The site on this Brix domain-containing protein from Candidatus Micrarchaeota posed a mixed chemical problem. Its helices and strands offered hydrophobic side chains among lysines, glutamates and threonines, so a binder had to cover greasy surface without depriving polar groups of partners.

Target sequence: MYTTSRYASTETRELAKKMAKEKEEPYTARGKKTIDQLVDFARRKGEENITVVEEHEKKPTTFALIQIDELGRWKWKRG

The starting binder was a nanobody of 121 residues: QVQLVETGGGSVQAGDSLTLSCAASERISSFMLLGWYRQVPGKEREPVAALIVSAGSTNYADSVEGRFTISRDNAKNTMYLRMSSLKPEDTAVYYCAAFDFKSSRPPEMYWGQGTQVTVSS

Predicted complex (target, then binder):
């Protein structure tokens, strides 16, 4: 599933939408959603991972990854 | 697993130039994003330069724009950060990263182990 950091620019939102379309996966607007709310949404869609397109100074610069286990617990995937 | 290895860090004086290299274990032409990030102890890791391969665009932090250049050599599976007009404020651990959107399920961000850059006045 794909989303953005909060208050993302149009460029960052459009990148996340294009990524979701290419993978045939859900996109959701970030809005004011907490990570727990994003995880609940992802699980309802049958998704085990969330890619967050992050920006710096209004430009996409980083992809942060959330893993969701079989019990619905989540963590940031750190490299 | 993709492995990234930074080299080229070191100690230099203000105004000097330094080029960082990041060698990848897989073809860098297949990554959606190639980037350089830096971390000062006690602070969060911040983006420095990002190349969005699919868009052919580069994004720089305002603090380094005009001084730093991200580039790549697909034949050597290596990305670079050319740093010029270095300032003491550029002192940090520098990390390279790559985002595998195509080949990894799920998509994955790979990080190097970091290289220290120290700029003395």
């Amino acid at each position: 599933m794909y989303t953005t950091s909060r208050y993302a620019s149009t460029e960052t939102r459009e990148l996340a939408k294009k990524m979701a379309k290419e993978k045939e996966e859900p996109y959701t607007a970030r809005g004011k959603k907490t990570i727990d709310q994003l995880v609940d949404f992802a699980r309802r869609k049958g998704e085990e991972n969330i890619t967050v397109v992050e920006e710096h100074e209004k430009k996409p610069t980083t992809f942060a990854l959330i893993q969701i286990d079989e019990l619905g617990r989540w963590k940031w995937k750190r490299g | 697993q993709v492995q990234l290895v930074e080299t080229g860090g070191g100690s230099v004086q203000a105004g000097d130039s330094l080029t960082l290299s990041c060698a990848a274990s897989e073809r860098i032409s297949s990554f959606m994003l190639l980037g350089w990030y830096r971390q000062v102890p006690g602070k969060e890791r911040e983006p420095v330069a990002a190349l969005i391969v699919s868009a052919g665009s580069t994004n720089y932090a305002d603090s380094v724009e005009g001084r730093f250049t991200i580039s790549r050599d697909n034949a050597k599976n290596t990305m670079y950060l050319r740093m010029s007009s270095l300032k003491p404020e550029d002192t940090a651990v520098y990390y390279c990263a790559a985002f595998d959107f195509k080949s990894s399920r799920p998509p994955e961000m790979y990080w190097g182990q970091g290289t220290q850059v120290t700029v003395s006045s």

All structures and binding effects described here were computed, not measured. Residues are numbered sequentially along each chain rather than by an antibody scheme, and the parent sequence means the best design at that point.

## Variant 1: position 32

Engineered into the starting nanobody, methionine 32 to proline was predicted to loosen binding greatly. In CDR1, the first binding loop, Met32 had rested against the target's helical Leu15 and Met19, whereas the variant could not be placed reliably. Proline is shorter and constrains the backbone, and either property may have hurt. The change was dropped.

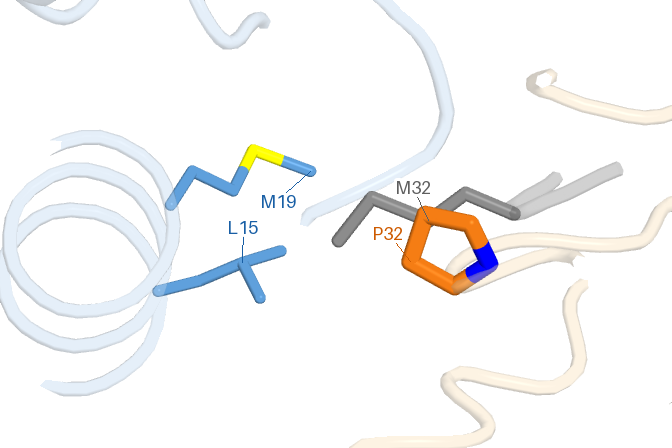
Methionine 32 to proline, with the old side chain gray, the new one orange, and target residues Leu15 and Met19 blue. In every panel, a dashed line is a polar contact in that particular model; a bond that most other predictions lack is treated as absent in the text.

## Variant 2: positions 107 and 109

Changing proline 107 to valine and methionine 109 to lysine, both in CDR3, was expected to make binding much weaker. Pro107 had only brushed target Tyr2, Thr51 and Leu65, and Met109 had grazed a patch including target Phe63 and Leu65. No dependable complex emerged. A charge beside those hydrophobic residues may have been costly, but the changes were not separated, and both were discarded.

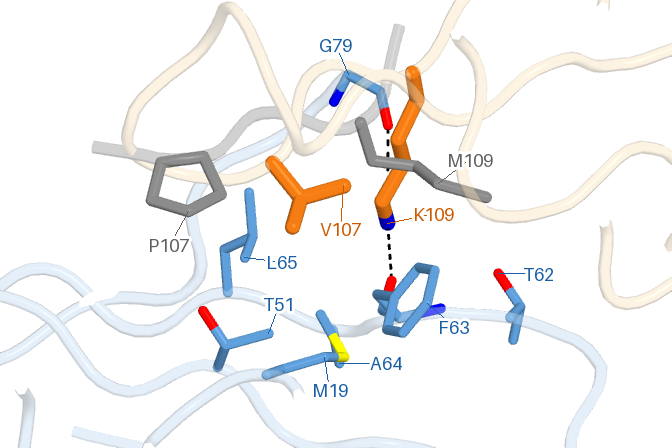
Proline 107 to valine and methionine 109 to lysine, near target Thr51, Thr62, Phe63 and Leu65.

## Variant 3: positions 32 and 101

Modelled binding after methionine 32 to valine and phenylalanine 101 to asparagine fell below that of the parent sequence. Val32 kept target Met19 but lost Leu15. In CDR3, Asn101 gained a hydrogen bond to target Tyr2 but gave up contact with Glu22 and a backbone hydrogen bond to Lys23. Contacts gained elsewhere apparently did not compensate, and neither change was kept.

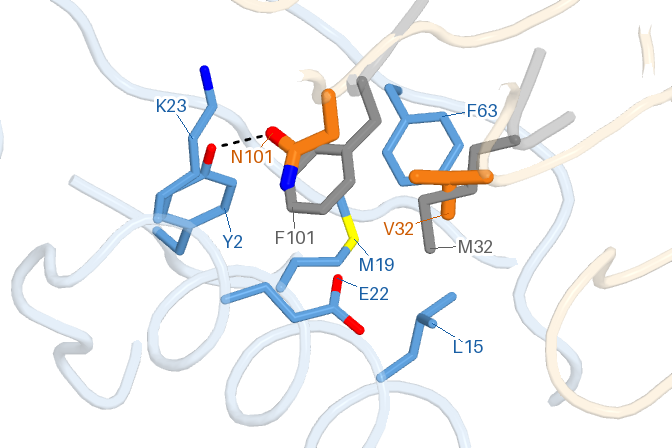
Methionine 32 to valine and phenylalanine 101 to asparagine, with target Tyr2, Leu15, Met19, Glu22 and Lys23.

## Variant 4: positions 50 and 104

With alanine 50 to lysine and serine 104 to asparagine, the complex was predicted to be far less stable. Ala50 in CDR2 had lightly touched target Thr61, as Ser104 in CDR3 had target Lys23. The variant found no convincing placement, perhaps because a long, charged lysine did not fit where alanine had sat. The parent sequence stood.

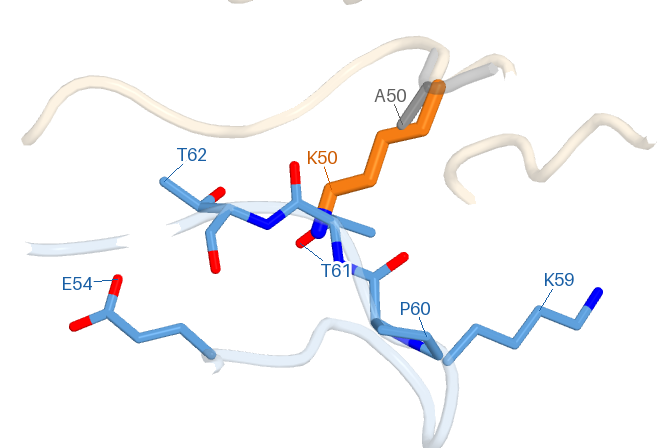
Alanine 50 to lysine, laid onto the parent sequence's pose beside target Glu54, Lys59, Pro60 and Thr61.

## Variant 5: positions 52 and 101

Introducing isoleucine 52 to phenylalanine and phenylalanine 101 to aspartate raised the predicted affinity. Ile52 in CDR2 had scarcely reached target Pro60, whereas Phe52 lay against Leu15, Pro60, Thr61 and Phe63. Asp101 hydrogen-bonded to target Tyr2 and kept the backbone bond to Lys23, but lost Met19 and Glu22 and sat near the like-charged Glu25. The new ring, bridging helix and strand, plausibly drove the gain, although it was not tested alone. Both changes were carried forward.

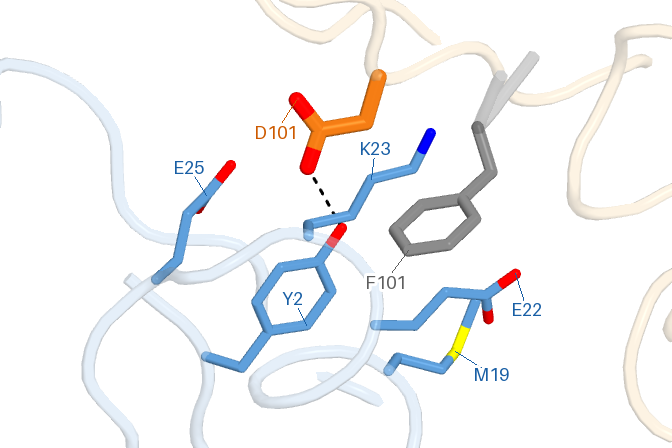
Phenylalanine 101 to aspartate, among target Tyr2, Met19, Glu22, Lys23 and Glu25.

## Variant 6: position 58

Built into the new parent sequence, threonine 58 to isoleucine tightened computed binding. This CDR2 position made no persistent contact with the target before or after, so the contacts did not explain the gain. Ile58 was retained.

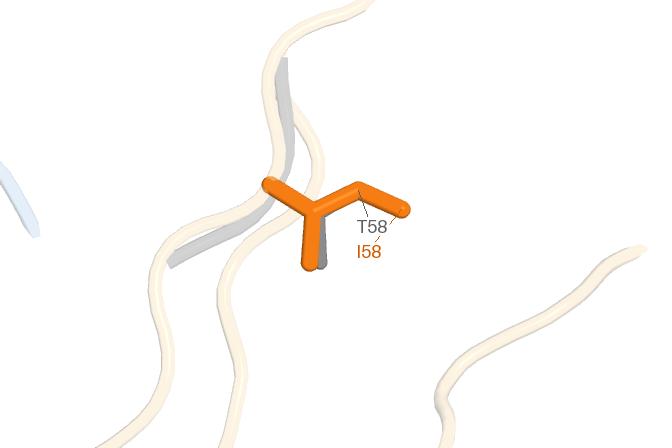
Threonine 58 to isoleucine, with no target residue close enough to be drawn.

## Variant 7: positions 52 and 107

Changing phenylalanine 52 to glutamine and proline 107 to aspartate was expected to weaken binding sharply. Phe52 had covered the target patch around Leu15 and Pro60, while Pro107 had touched target Asn49 and made a backbone hydrogen bond to Lys77. No reliable bound structure remained. Putting a polar amide on a largely hydrophobic patch was a plausible cause, and the pair was rejected.

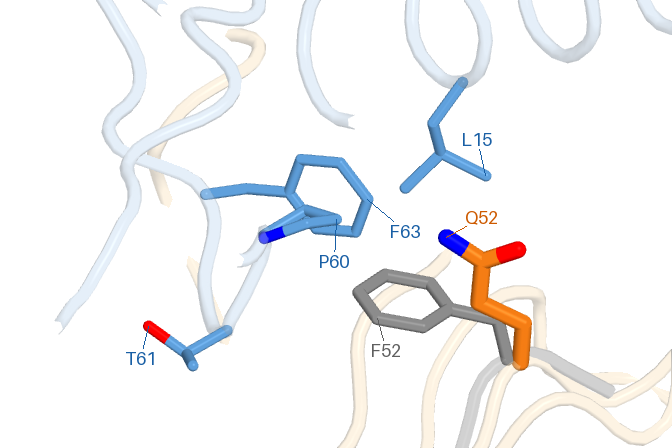
Phenylalanine 52 to glutamine, laid onto the parent sequence's pose against target Leu15, Pro60, Thr61 and Phe63.

## Variant 8: positions 99 and 107

After phenylalanine 99 to histidine and proline 107 to arginine, modelled binding declined. His99 in CDR3 kept the old ring's contacts with target Phe63 and Leu65 but lost Thr51. Arg107 added a salt bridge to target Glu25 and a hydrogen bond to Thr51. A more polar ring in hydrophobic surroundings may have cost more than those bonds returned. Neither change was adopted.

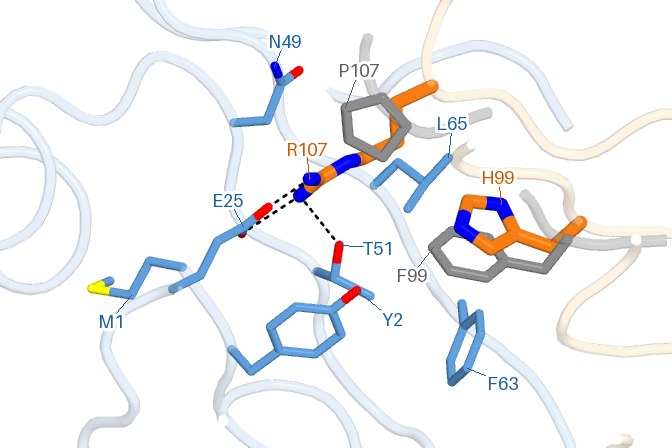
Phenylalanine 99 to histidine and proline 107 to arginine, with target Glu25, Asn49, Thr51, Phe63 and Leu65.

## Variant 9: positions 101 and 107

Once the binder acquired aspartate 101 to tyrosine and proline 107 to aspartate, the predicted complex was more stable. Tyr101 nestled against target Tyr2, Met19 and Lys23 and hydrogen-bonded to Glu22 and the Met19 backbone, while the like-charge pairing with Glu25 disappeared. Asp107 exchanged proline's contacts with target Asn49 and Lys77 for hydrogen bonds to Tyr2 and Thr51 and a salt bridge with Lys23.

In effect, a ring returned to position 101 and the negative charge moved to a spot with complementary partners. Either change could have contributed, and both joined the parent sequence.

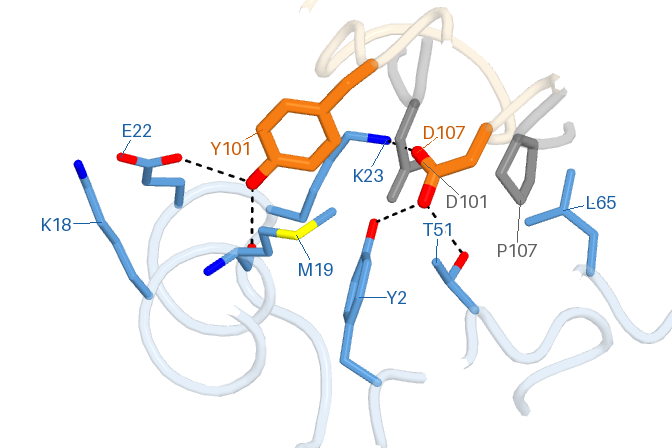
Aspartate 101 to tyrosine and proline 107 to aspartate, with target Tyr2, Met19, Glu22, Lys23 and Thr51.

## Variant 10: position 33

Introducing leucine 33 to tyrosine in CDR1 greatly lowered the predicted affinity. Tyr33 kept leucine's contact with target Phe63 and hydrogen-bonded to the Thr61 backbone. However, the binder's framework Tyr37 lost its own bond to that backbone and switched to target Thr62, and binder Pro47 lost target His56. The bulkier residue seemed to have disturbed its neighbours, and Leu33 stayed.

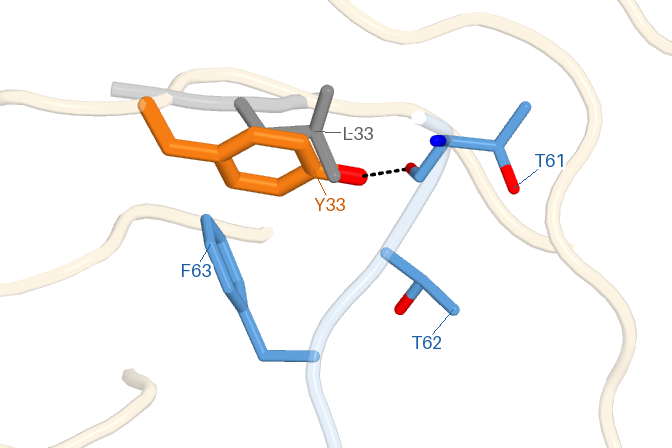
Leucine 33 to tyrosine, beside target Thr61, Thr62 and Phe63.

## Variant 11: positions 32 and 107

Engineered together, methionine 32 to proline and aspartate 107 to proline loosened computed binding severely. Pro32 held target Met19 but lost Phe63. Pro107 returned to target Asn49 and Lys77, forfeiting aspartate's bonds to Tyr2, Thr51 and Lys23. Since Pro32 alone had already fared badly, the loss could not be assigned to position 107. Both changes were dropped.

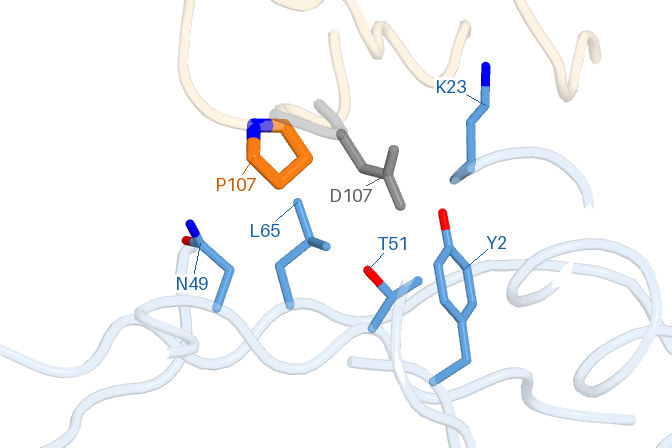
Aspartate 107 to proline, with target Tyr2, Lys23, Asn49, Thr51 and Leu65.

## Variant 12: positions 52 and 107

Changing phenylalanine 52 to isoleucine and aspartate 107 to proline, restoring the starting residues, was expected to make binding far weaker. Ile52 reached target Leu15 but not Pro60. Pro107 leaned on target Asn49 and Leu65 without replacing aspartate's polar bonds, and binder Tyr101 lost its hydrogen bond to target Glu22. The result supported keeping Phe52 and Asp107 without apportioning credit between them.

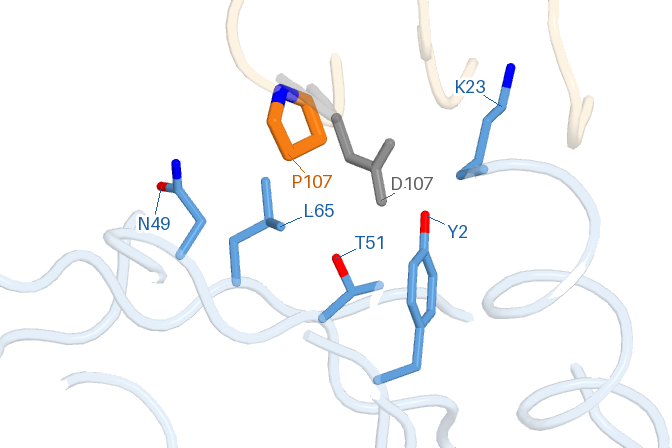
Aspartate 107 to proline in this variant, near target Tyr2, Lys23, Asn49, Thr51 and Leu65.

## Variant 13: position 99

Modelled binding after phenylalanine 99 to leucine dropped steeply. Phe99 had bridged target Met19 and Phe63, and with leucine no trustworthy arrangement was found. Because leucine is also hydrophobic, this single change suggested that the ring's size or flatness mattered. Phe99 was kept.

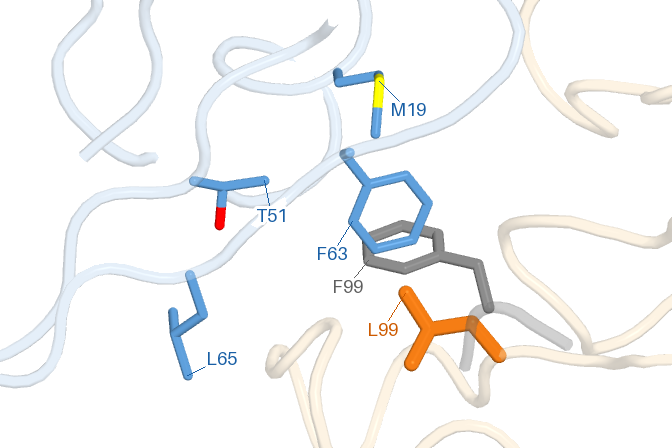
Phenylalanine 99 to leucine, among target Met19, Thr51, Phe63 and Leu65.

## Variant 14: position 99

With phenylalanine 99 to tyrosine, the complex was predicted to be less stable. Tyr99 retained target Met19 and Phe63, reached Leu65 and hydrogen-bonded to Thr51. Meanwhile, binder Asp107 lost its own bond to target Thr51 and its packing against Tyr2. The added hydroxyl apparently competed for a partner that was already satisfied, and the change was discarded.

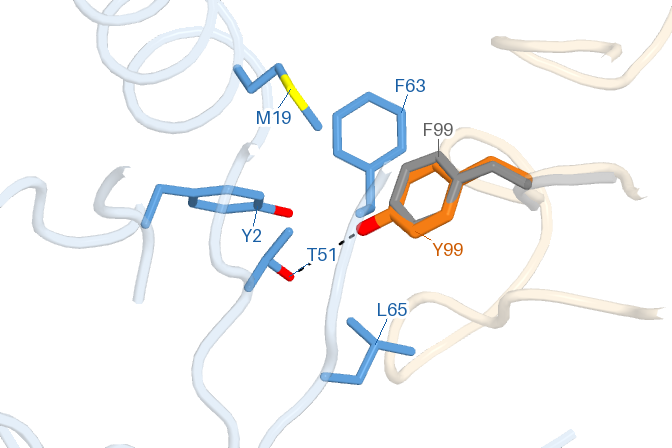
Phenylalanine 99 to tyrosine, with target Tyr2, Met19, Thr51, Phe63 and Leu65.

## Variant 15: positions 52 and 99

Introducing phenylalanine 52 to tyrosine and phenylalanine 99 to valine lowered the predicted affinity drastically. Phe52 had contacted target Leu15 and Pro60, and Phe99 target Met19 and Phe63, but the variant's binding geometry was uncertain. Given the leucine result, losing the ring at 99 could have sufficed, leaving the effect of Tyr52 unknown. Neither change was retained.

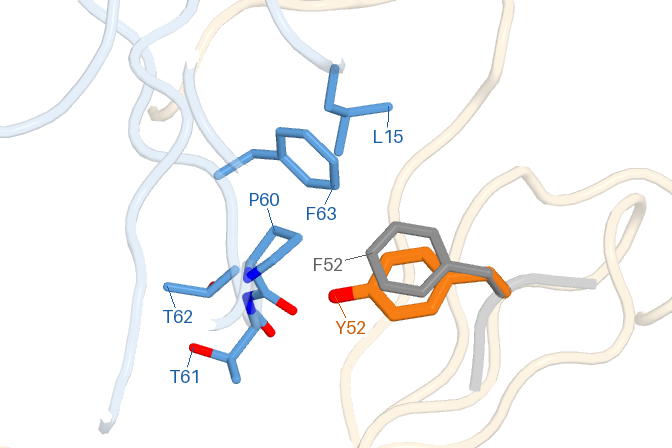
Phenylalanine 52 to tyrosine, laid onto the parent sequence's pose near target Leu15, Pro60, Thr61 and Phe63.

## Variant 16: positions 33 and 101

Built into the parent sequence, leucine 33 to arginine and tyrosine 101 to threonine were predicted to loosen binding greatly. No credible complex resulted. Arginine brought bulk and charge where leucine had met target Phe63, and threonine was probably too short to span target Tyr2, Met19 and Glu22 as tyrosine had. Either could have been responsible, and both were rejected.

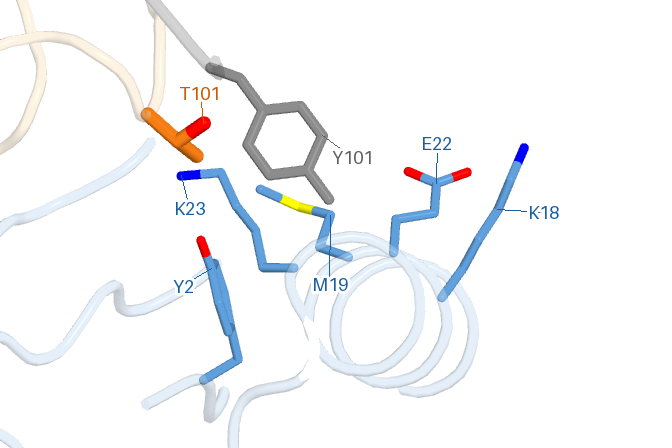
Tyrosine 101 to threonine, laid onto the parent sequence's pose beside target Tyr2, Met19, Glu22 and Lys23.

## What the predictions favored

The best design was variant 9, predicted to bind far better than the start. It carried isoleucine 52 to phenylalanine, threonine 58 to isoleucine, phenylalanine 101 to tyrosine and proline 107 to aspartate.

Final sequence: QVQLVETGGGSVQAGDSLTLSCAASERISSFMLLGWYRQVPGKEREPVAALFVSAGSINYADSVEGRFTISRDNAKNTMYLRMSSLKPEDTAVYYCAAFDYKSSRPDEMYWGQGTQVTVSS

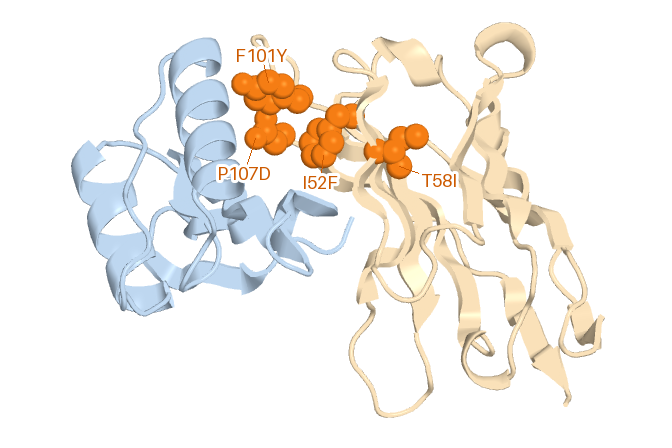
The whole final complex, with the target pale blue, the binder pale orange and side chains that differ from the start as orange spheres.

The predictions favored a hydrophobic centre, with binder Met32, Leu33, Phe52 and Phe99 covering target Leu15, Met19, Pro60 and Phe63. Phenylalanine outperformed both leucine and tyrosine at 99. Beside that centre, they favored a hydrogen-bonding ring at 101 together with a small acid at 107, jointly engaging target Tyr2, Glu22, Lys23 and Thr51. Binder Ile58 helped without steady contact. Binder Tyr37 and Asn59 bonded to the target backbone and binder Glu108 paired with target Lys77, although none of the three was varied.

The changes to avoid were proline at 32, tyrosine at 33 and loss of the ring at 99. Lysine at 50 or 109, glutamine at 52 and arginine at 33 were suspect, but appeared only in paired changes. More generally, the predictions disfavored new hydrogen bonds that took a partner from another binder residue.